# A minibinder against a flavodoxin-like fold protein from Flavobacteriales

The surface this binder covers is formed mainly by two helices of the target and the loops beside them. The target is a flavodoxin-like fold domain-containing protein from Flavobacteriales, and the sequence shown may be a single domain of it. All structures and outcomes here are computed, and none has been tested at the bench.

Target sequence: MLHSSTLFIAGNPHADTSAFIHDLQPIIRALDIDWMALSDESSGGNFNVPALQEKLSQPTNIVLHFPLYWYSPPALVKHWLDSILTPGWAFPSTTSRLRGKSLILSITTGAPLDSFQPDGANGATLEALLLPLKRTALYCGMNWGGIVASQWNSSDSENAALSTTTKRHSDDLVARITAQG

Starting binder, 65 residues: MTDKEKLELAKRFIRKIKAAADMIELYIEDSMGTSTAKEIANAPLVRGAMKVISTNTKLLIEVLS

Predicted complex (target, then binder):
């Protein structure tokens, strides 16, 4: 049995209608990677914190996926982080239940990736924009696994399981996961 | 473990092998005309799916032995 395991977390507010998520999910399944959608885990605006903390305790690698909204993660992702990263569980780093796990970000952008540069239209790198998530991971005792990003427009999807974009994204993601071990 | 439990596990391993193999086939079909066989064989997604097949084949043999 493989003991090194990965949990893929879809942070899309409406994961059930995301073409990118629809394309990615069978790939993640074929790789025997565990899957969770945050939009399925919220009831009445609340998360079952103990159940989700237990699920987060199992994997070695956590992939947090979301579309970039206003240079940040969506509100759902922030709400989840605020809910799940409780005192005594997620910090201090020396006793954190996340200690030693890797966090990898899987991101989609509406704009071309090369526009995320200091001299580009979006004025900053994705690394700079997502630094708060990196600092959060490090504070909780996690290793930072970096960012895998793709430009995605809703018109790019054809109902194919392997669009060019999702194939490239998946290859990069697998390479990043493998590098953590 | 009972024979029933062993056979249920065997079915799970087989399902994982099938899903991984189907993904490799789709990758090949999608890459025909744009990638060489060597590029496809070295793709992280293909190598990852191959590992799922190898691991679950070993587990299948063990559970049925």
């Amino acid at each position: 049995m493989l003991h090194s395991s990965t949990l893929f977390i879809a942070g899309n507010p409406h994961a059930d209608t995301s073409a990118f998520i629809h394309d990615l999910q069978p790939i993640i399944r074929a790789l025997d990677i565990d899957w969770m959608a945050l939009s399925d885990e919220s009831s009445g605006g609340n998360f079952n914190v103990p159940a989700l903390q237990e699920k987060l305790s199992q994997p070695t690698n956590i992939v947090l996926h979301f579309p970039l909204y206003w240079y940040s993660p969506p509100a759902l992702v922030k709400h989840w982080l605020d809910s799940i990263l409780t005192p005594g569980w997620a910090f201090p780093s020396t006793t954190s239940r996340l200690r030693g796990k890797s966090l990898i970000l899987s991101i989609t952008t509406g704009a071309p990736l090369d526009s995320f540069q200091p001299d580009g239209a979006n004025g900053a790198t994705l690394e700079a924009l997502l630094l708060p998530l990196k600092r959060t991971a490090l504070y909780c005792g996690m290793n930072w696994g970096g960012i895998v990003a793709s430009q995605w427009n809703s018109s790019d999807s054809e109902n194919a399981a392997l669009s060019t974009t999702t194939k490239r994204h998946s290859d990069d993601l697998v390479a990043r996961i493998t590098a953590q071990g | 473990m009972t024979d029933k439990e062993k056979l249920e596990l065997a079915k799970r391993f087989i399902r994982k092998i099938k899903a991984a193999a189907d993904m490799i086939e789709l990758y090949i079909e999608d890459s025909m005309g744009t990638s060489t066989a060597k590029e496809i064989a070295n793709a992280p997604l293909v190598r990852g799916a191959m590992k799922v097949i190898s691991t679950n084949t070993k587990l299948l043999i063990e559970v049925l032995s």

One target helix presents P26, I27, A30 and L31, with D32 in the loop that follows. The other presents K167, D171, V174 and A175, with L162 in a loop nearby.

From helix 1 of the starting binder, K16 forms a salt bridge with target D32, and M23 lies against target P26, I27, A30 and L162. Binder Y27 rests on target L162, K167 and D171 and hydrogen bonds to D171, while binder D30 and S31 both engage target K167. From helix 3, P44 covers target D171, V174 and A175. Binder L45 meets target I27 and L31 and makes a backbone hydrogen bond to D171, and binder V52 sits against target L31 and D32.

Mutations are always in the binder. Each trial is made on the template, meaning the best design up to that point, and is compared with it.

## The rim of the interface and target K167

Trial 1, M50→R, probably makes no difference to binding. Position 50 is in binder helix 3, and neither methionine nor arginine keeps up a contact with the target, so the added charge has no evident partner. Elsewhere, binder L26 comes to rest on target A161, without appreciable benefit. The starting design remains the template.

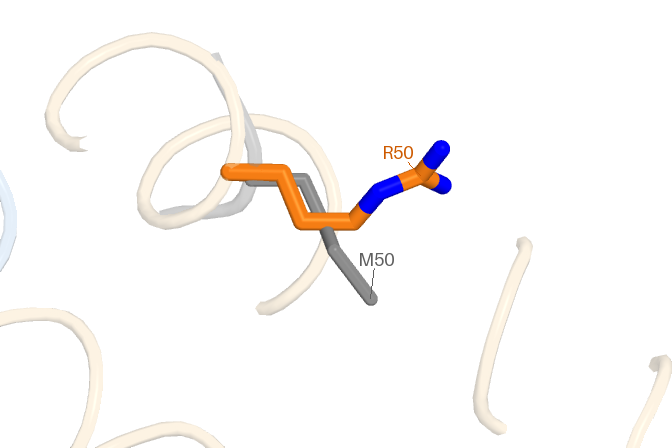
M50→R, with no target residue near enough to draw; in close-ups the old side chain is gray, the new one orange and target residues blue. Here and below, any dashes link polar atoms that lie close in one sampled model; the text goes by what most predictions agree on, which may be fewer bonds.

In trial 2, S31→Y is predicted to leave binding to the target about the same. The serine in helix 1 hydrogen bonds to target K167, whereas the tyrosine only grazes target T164, K167 and R168. Binder D30 gains a hydrogen bond to target S163 and binder L45 reaches target K167 and S170, but binder M23 loses target I27. These gains and losses may cancel, and the serine stays.

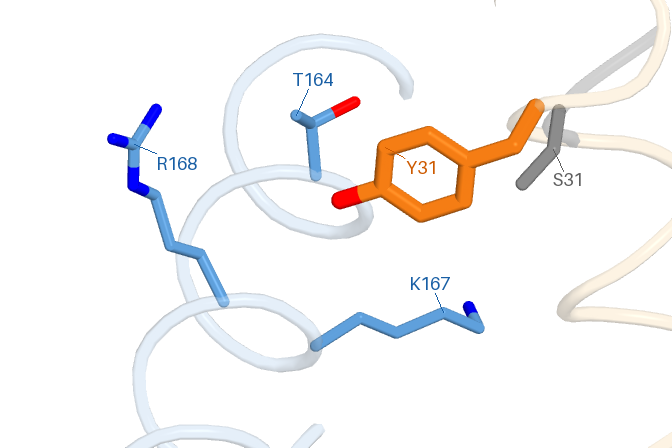
S31→Y beside target T164, K167 and R168.

When S31→T is applied in trial 3, contact with the target should weaken. Threonine retains a hydroxyl like the one serine offers to target K167, yet the binder no longer has a dependable modelled position. Size alone cannot be the reason, since tyrosine is tolerated. Threonine's branch next to the backbone may suit this helical position poorly. The template is unchanged.

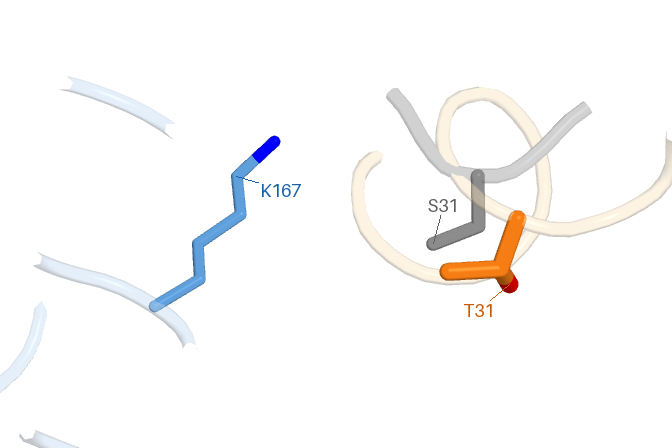
S31→T beside target K167.

Bottom line on A20→I + L45→F, trial 4: poorer predicted binding. In the template, A20 of helix 1 just brushes target A30, and L45 of helix 3 fits against target I27 and L31 while its backbone bonds to D171. With both enlarged, the placement of the binder becomes uncertain. Either could crowd the interface, and this trial cannot separate them. Neither is kept.

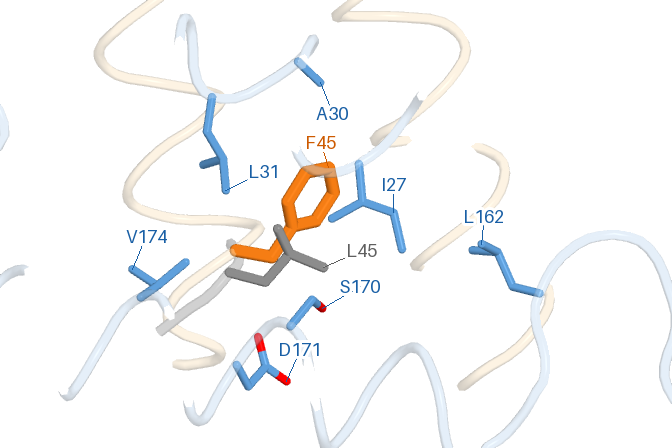
L45→F among target I27, A30, L31, L162, S170, D171 and V174.

Trial 5, L59→F, probably has no effect on binding. Position 59 lies far along helix 3, where neither residue has a lasting contact with the target. The aromatic ring apparently finds no surface to cover, and leucine is retained.

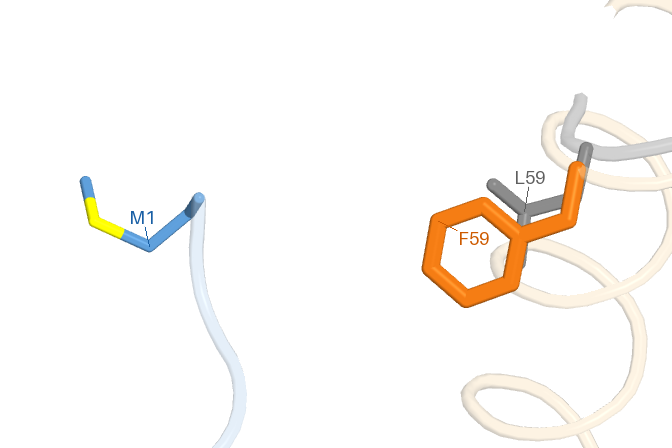
L59→F with target M1.

In trial 6, D30→E strengthens predicted binding to the target. The aspartate in helix 1 forms a salt bridge with target K167, while the glutamate lies against target L162 instead. Its extra methylene may let it cover some of that leucine, and glutamate generally suits a helix better than aspartate. An exposed salt bridge competes with water, so giving one up may cost little. This variant becomes the template.

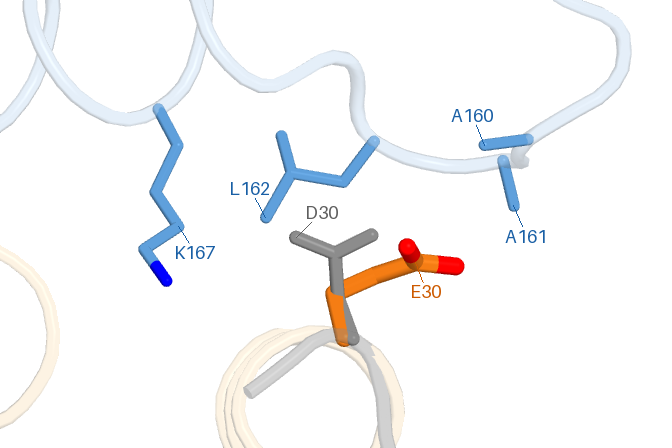
D30→E near target A160, A161, L162 and K167.

When A20→L + E30→D is applied in trial 7, contact with the target should weaken sharply. The pair puts a large side chain where alanine skims target A30 and removes the glutamate that rests on target L162. No reliable bound arrangement emerges. The starting design docks with aspartate at position 30, which casts suspicion on the leucine, though both mutations may contribute to the drop. The template keeps A20 and E30.

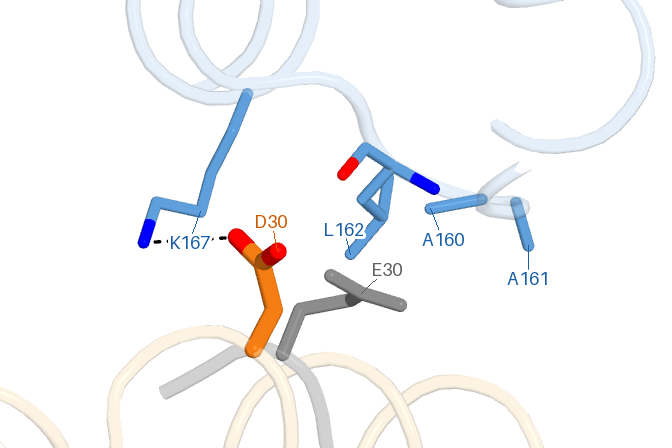
E30→D near target A160, A161, L162 and K167.

## Helix 1 across target A30 and D171

Bottom line on A19→E, trial 8: much poorer predicted binding. Binder A19 makes only glancing contact with target R29 and A30. A glutamate could in principle pair with the arginine, but this variant has no well-defined position on the target. The contacts do not explain the loss, and the mutation is set aside.

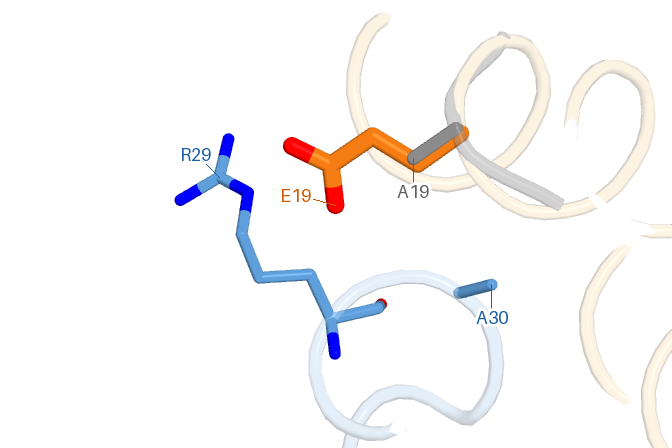
A19→E laid onto the template's pose, with target R29 and A30.

Trial 9, M23→F, probably impairs binding severely. In this template the methionine spreads over target P26, I27 and A30, and with phenylalanine the docking becomes unreliable. Both are hydrophobic, so shape is the likelier issue: an aliphatic chain can adjust to a surface that a broad, rigid ring may not fit. The template stands.

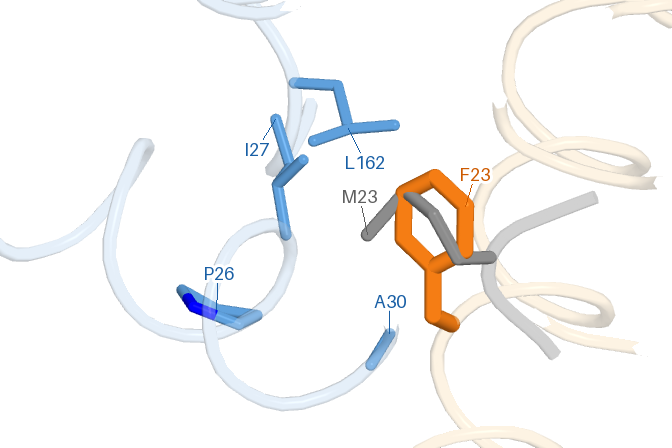
M23→F against target P26, I27, A30 and L162.

In trial 10, A20→I is predicted to weaken binding to the target greatly. The light touch of alanine on target A30 gives way to a complex that cannot be placed with confidence. Isoleucine does this without the accompanying mutation of trial 4. All three variants with isoleucine or leucine here fare badly, which suggests that there is little room at this position. Alanine stays.

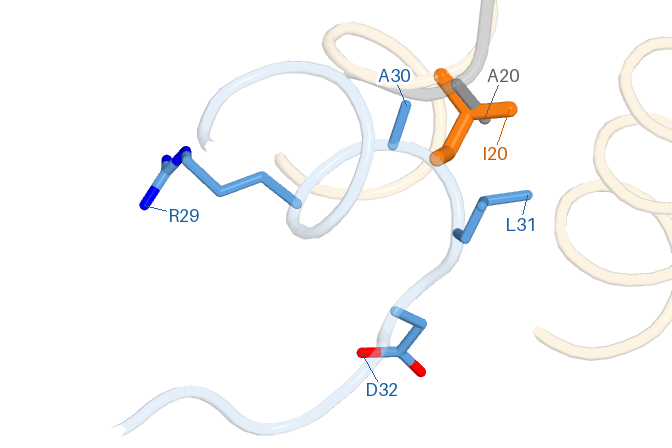
A20→I laid onto the template's pose, with target R29, A30, L31 and D32.

When Y27→H is applied in trial 11, contact with the target should become far weaker. The tyrosine lies along target L162 and K167 and hydrogen bonds to target D171. With histidine, the binder has no convincing placement. The smaller, more polar ring presumably covers less of that surface and may fall short of the aspartate. Tyrosine is retained.

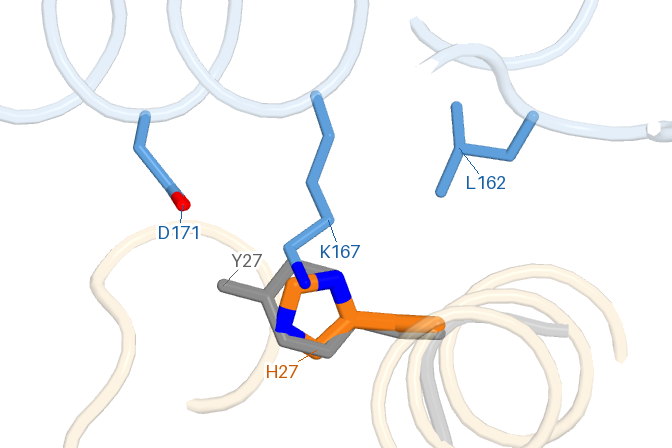
Y27→H laid onto the template's pose, with target L162, K167 and D171.

## Helices 1 and 3 around target L31 and L162

Bottom line on G48→A, trial 12: improved predicted binding. The glycine in helix 3 is just within reach of target L31, and alanine lightly touches both L31 and V174. In helix 1, binder A19 settles onto target A30, while binder M23 loses target P26. The new methyl may fill a small hydrophobic gap, and alanine also tends to stabilize a helix relative to glycine. The template now carries E30 and A48.

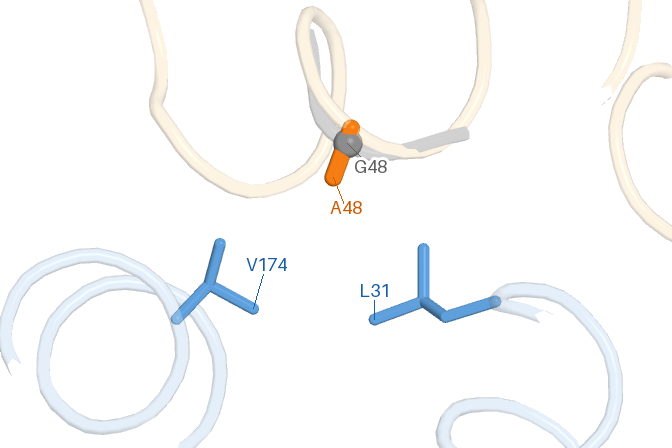
G48→A beside target L31 and V174.

Trial 13, Y27→M, probably impairs binding heavily. The tyrosine's contacts with target L162, K167 and D171 are replaced by no trustworthy arrangement. Methionine is hydrophobic but has neither a ring nor a hydroxyl for the aspartate. Together with the histidine result, this suggests that the site depends on tyrosine's combination of reach, flat surface and hydrogen bonding. The mutation is dropped.

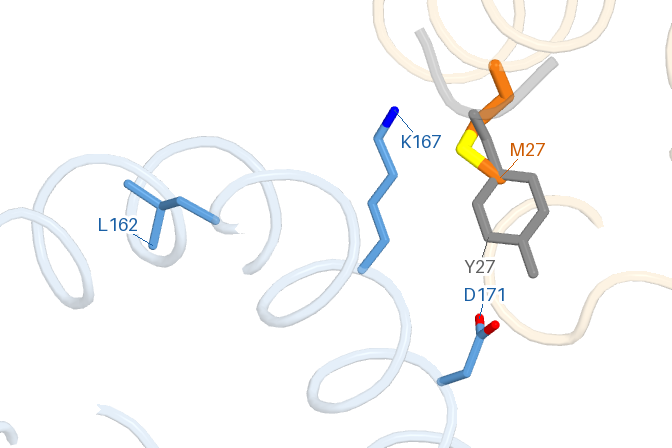
Y27→M with target L162, K167 and D171.

In trial 14, A19→E + M23→L strengthens binding to the target in the prediction. In this template, binder A19 and M23 each have firm contact only with target A30. Afterwards, E19 lies against target R29 and A30, and L23 covers target I27, A30 and L31. Leucine appears to fit this hydrophobic patch well, and glutamate is near a positive residue, although no salt bridge is seen.

The same glutamate does badly in trial 8, so its effect seems to depend on context, whether from L23, A48 or both. Leucine is not tested alone, and the gain belongs to the pair. Both mutations enter the template.

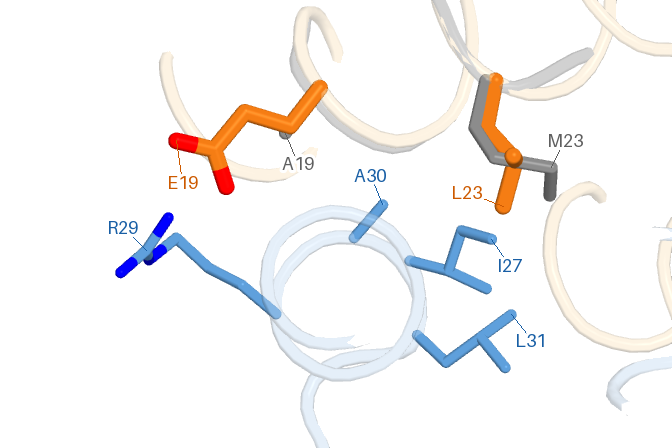
A19→E + M23→L against target I27, R29, A30 and L31.

## The flanks of the site

When K16→A + K51→L is applied in trial 15, contact with the target should weaken. Binder K16 in helix 1 lies against target D32 and forms a salt bridge with it, and alanine keeps neither interaction. In helix 3, K51 only brushes target M1 and H3, whereas leucine sits against M1. The lost charge pair may outweigh that hydrophobic contact, but neither mutation is tested separately. Both lysines stay.

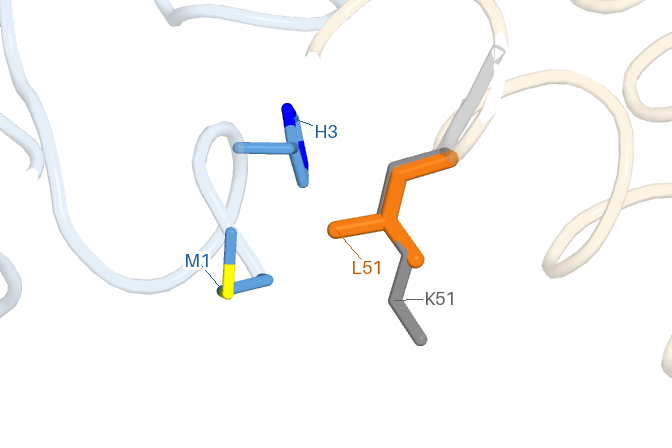
K51→L beside target M1 and H3.

Bottom line on L26→F, trial 16: far poorer predicted binding. The leucine in helix 1 grazes target L162, and the phenylalanine grazes target S163 instead. Binder E30 gains a hydrogen bond to S163, but binder Y27 loses its packing on target L162 and binder P44 loses its packing on target D171. The ring seems to shift the binder enough to disturb both helices. Leucine is kept.

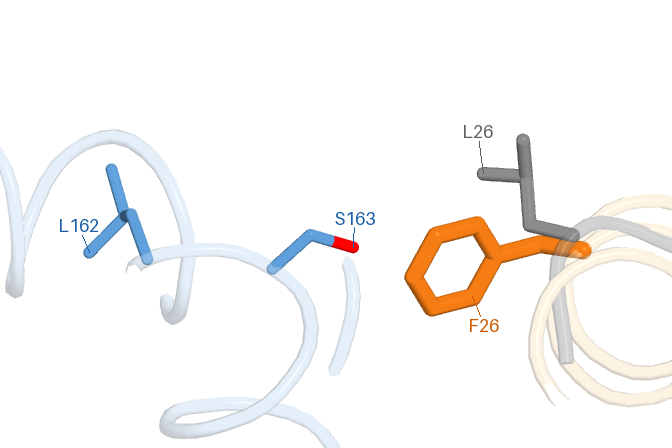
L26→F near target L162 and S163.

Trial 17, A49→I, probably impairs binding. The alanine in helix 3 hardly reaches target L31, while isoleucine presses on both A30 and L31, and binder E30 picks up target S163. However, binder E19 loses target A30 and binder L23 loses target L31. Isoleucine appears to compete with helix 1 for the same patch, so the template keeps alanine.

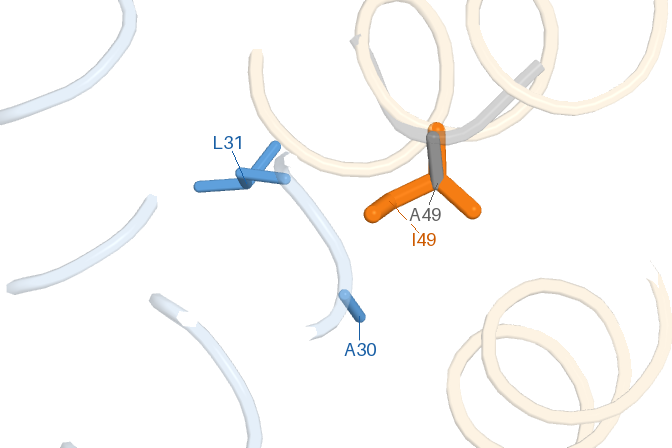
A49→I against target A30 and L31.

In trial 18, D22→E is expected to leave binding to the target essentially unchanged. Neither acid at this helix 1 position holds a contact with the target. The extra methylene, useful at binder position 30, apparently has nothing to rest on here. Aspartate remains.

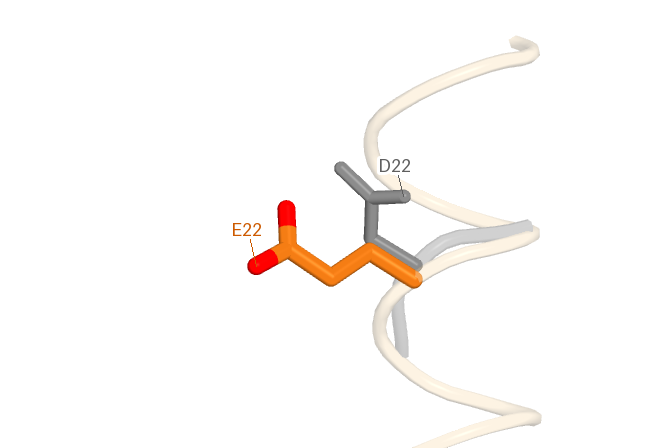
D22→E, with no target residue near enough to draw.

## What the predictions favor

The best design overall is the one from trial 14, carrying A19→E + M23→L + D30→E + G48→A. It is predicted to bind far better than the starting design, and its interface is modelled with confidence.

Final binder: MTDKEKLELAKRFIRKIKEAADLIELYIEESMGTSTAKEIANAPLVRAAMKVISTNTKLLIEVLS

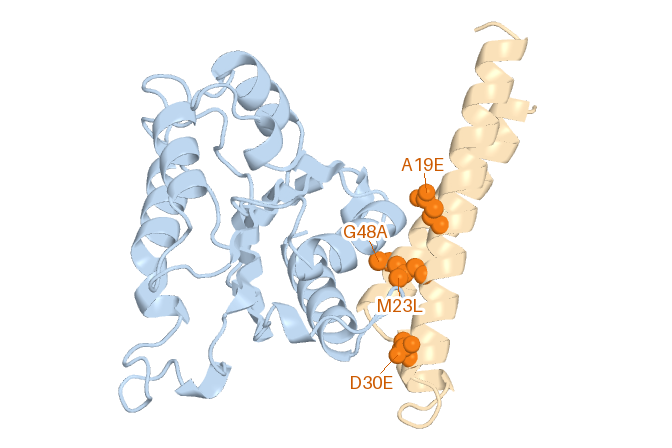
The whole final complex, with the target pale blue, the binder pale orange and the side chains that differ from the start as orange spheres.

The predictions favor aliphatic cover over target I27, A30 and L31, supplied by binder L23 and L45, with binder V52 spanning target L31 and D32. On the other target helix they favor tyrosine at binder position 27, lying along target L162 and K167 and bonding to D171. Binder P44 covers target D171, V174 and A175 throughout the successive templates' lineage, though no trial tests it, and the backbone of binder L45 adds another hydrogen bond to D171.

Around this center, the favored binder has lysine at 16 paired with target D32, glutamate at 30 against target L162, and serine at 31 bonded to target K167, although tyrosine is tolerated there. Glutamate at 19, beside target R29, is favored only in the design that also has L23 and A48. Alanine is the preferred residue among those tried at binder positions 20, 48 and 49.

The changes to avoid in the binder are bulky side chains at 20 and 49, phenylalanine at 23 or 26, threonine at 31, and histidine or methionine in place of Y27. The substitutions tried at 22, 50 and 59 make no lasting contact with the target and offer no predicted gain.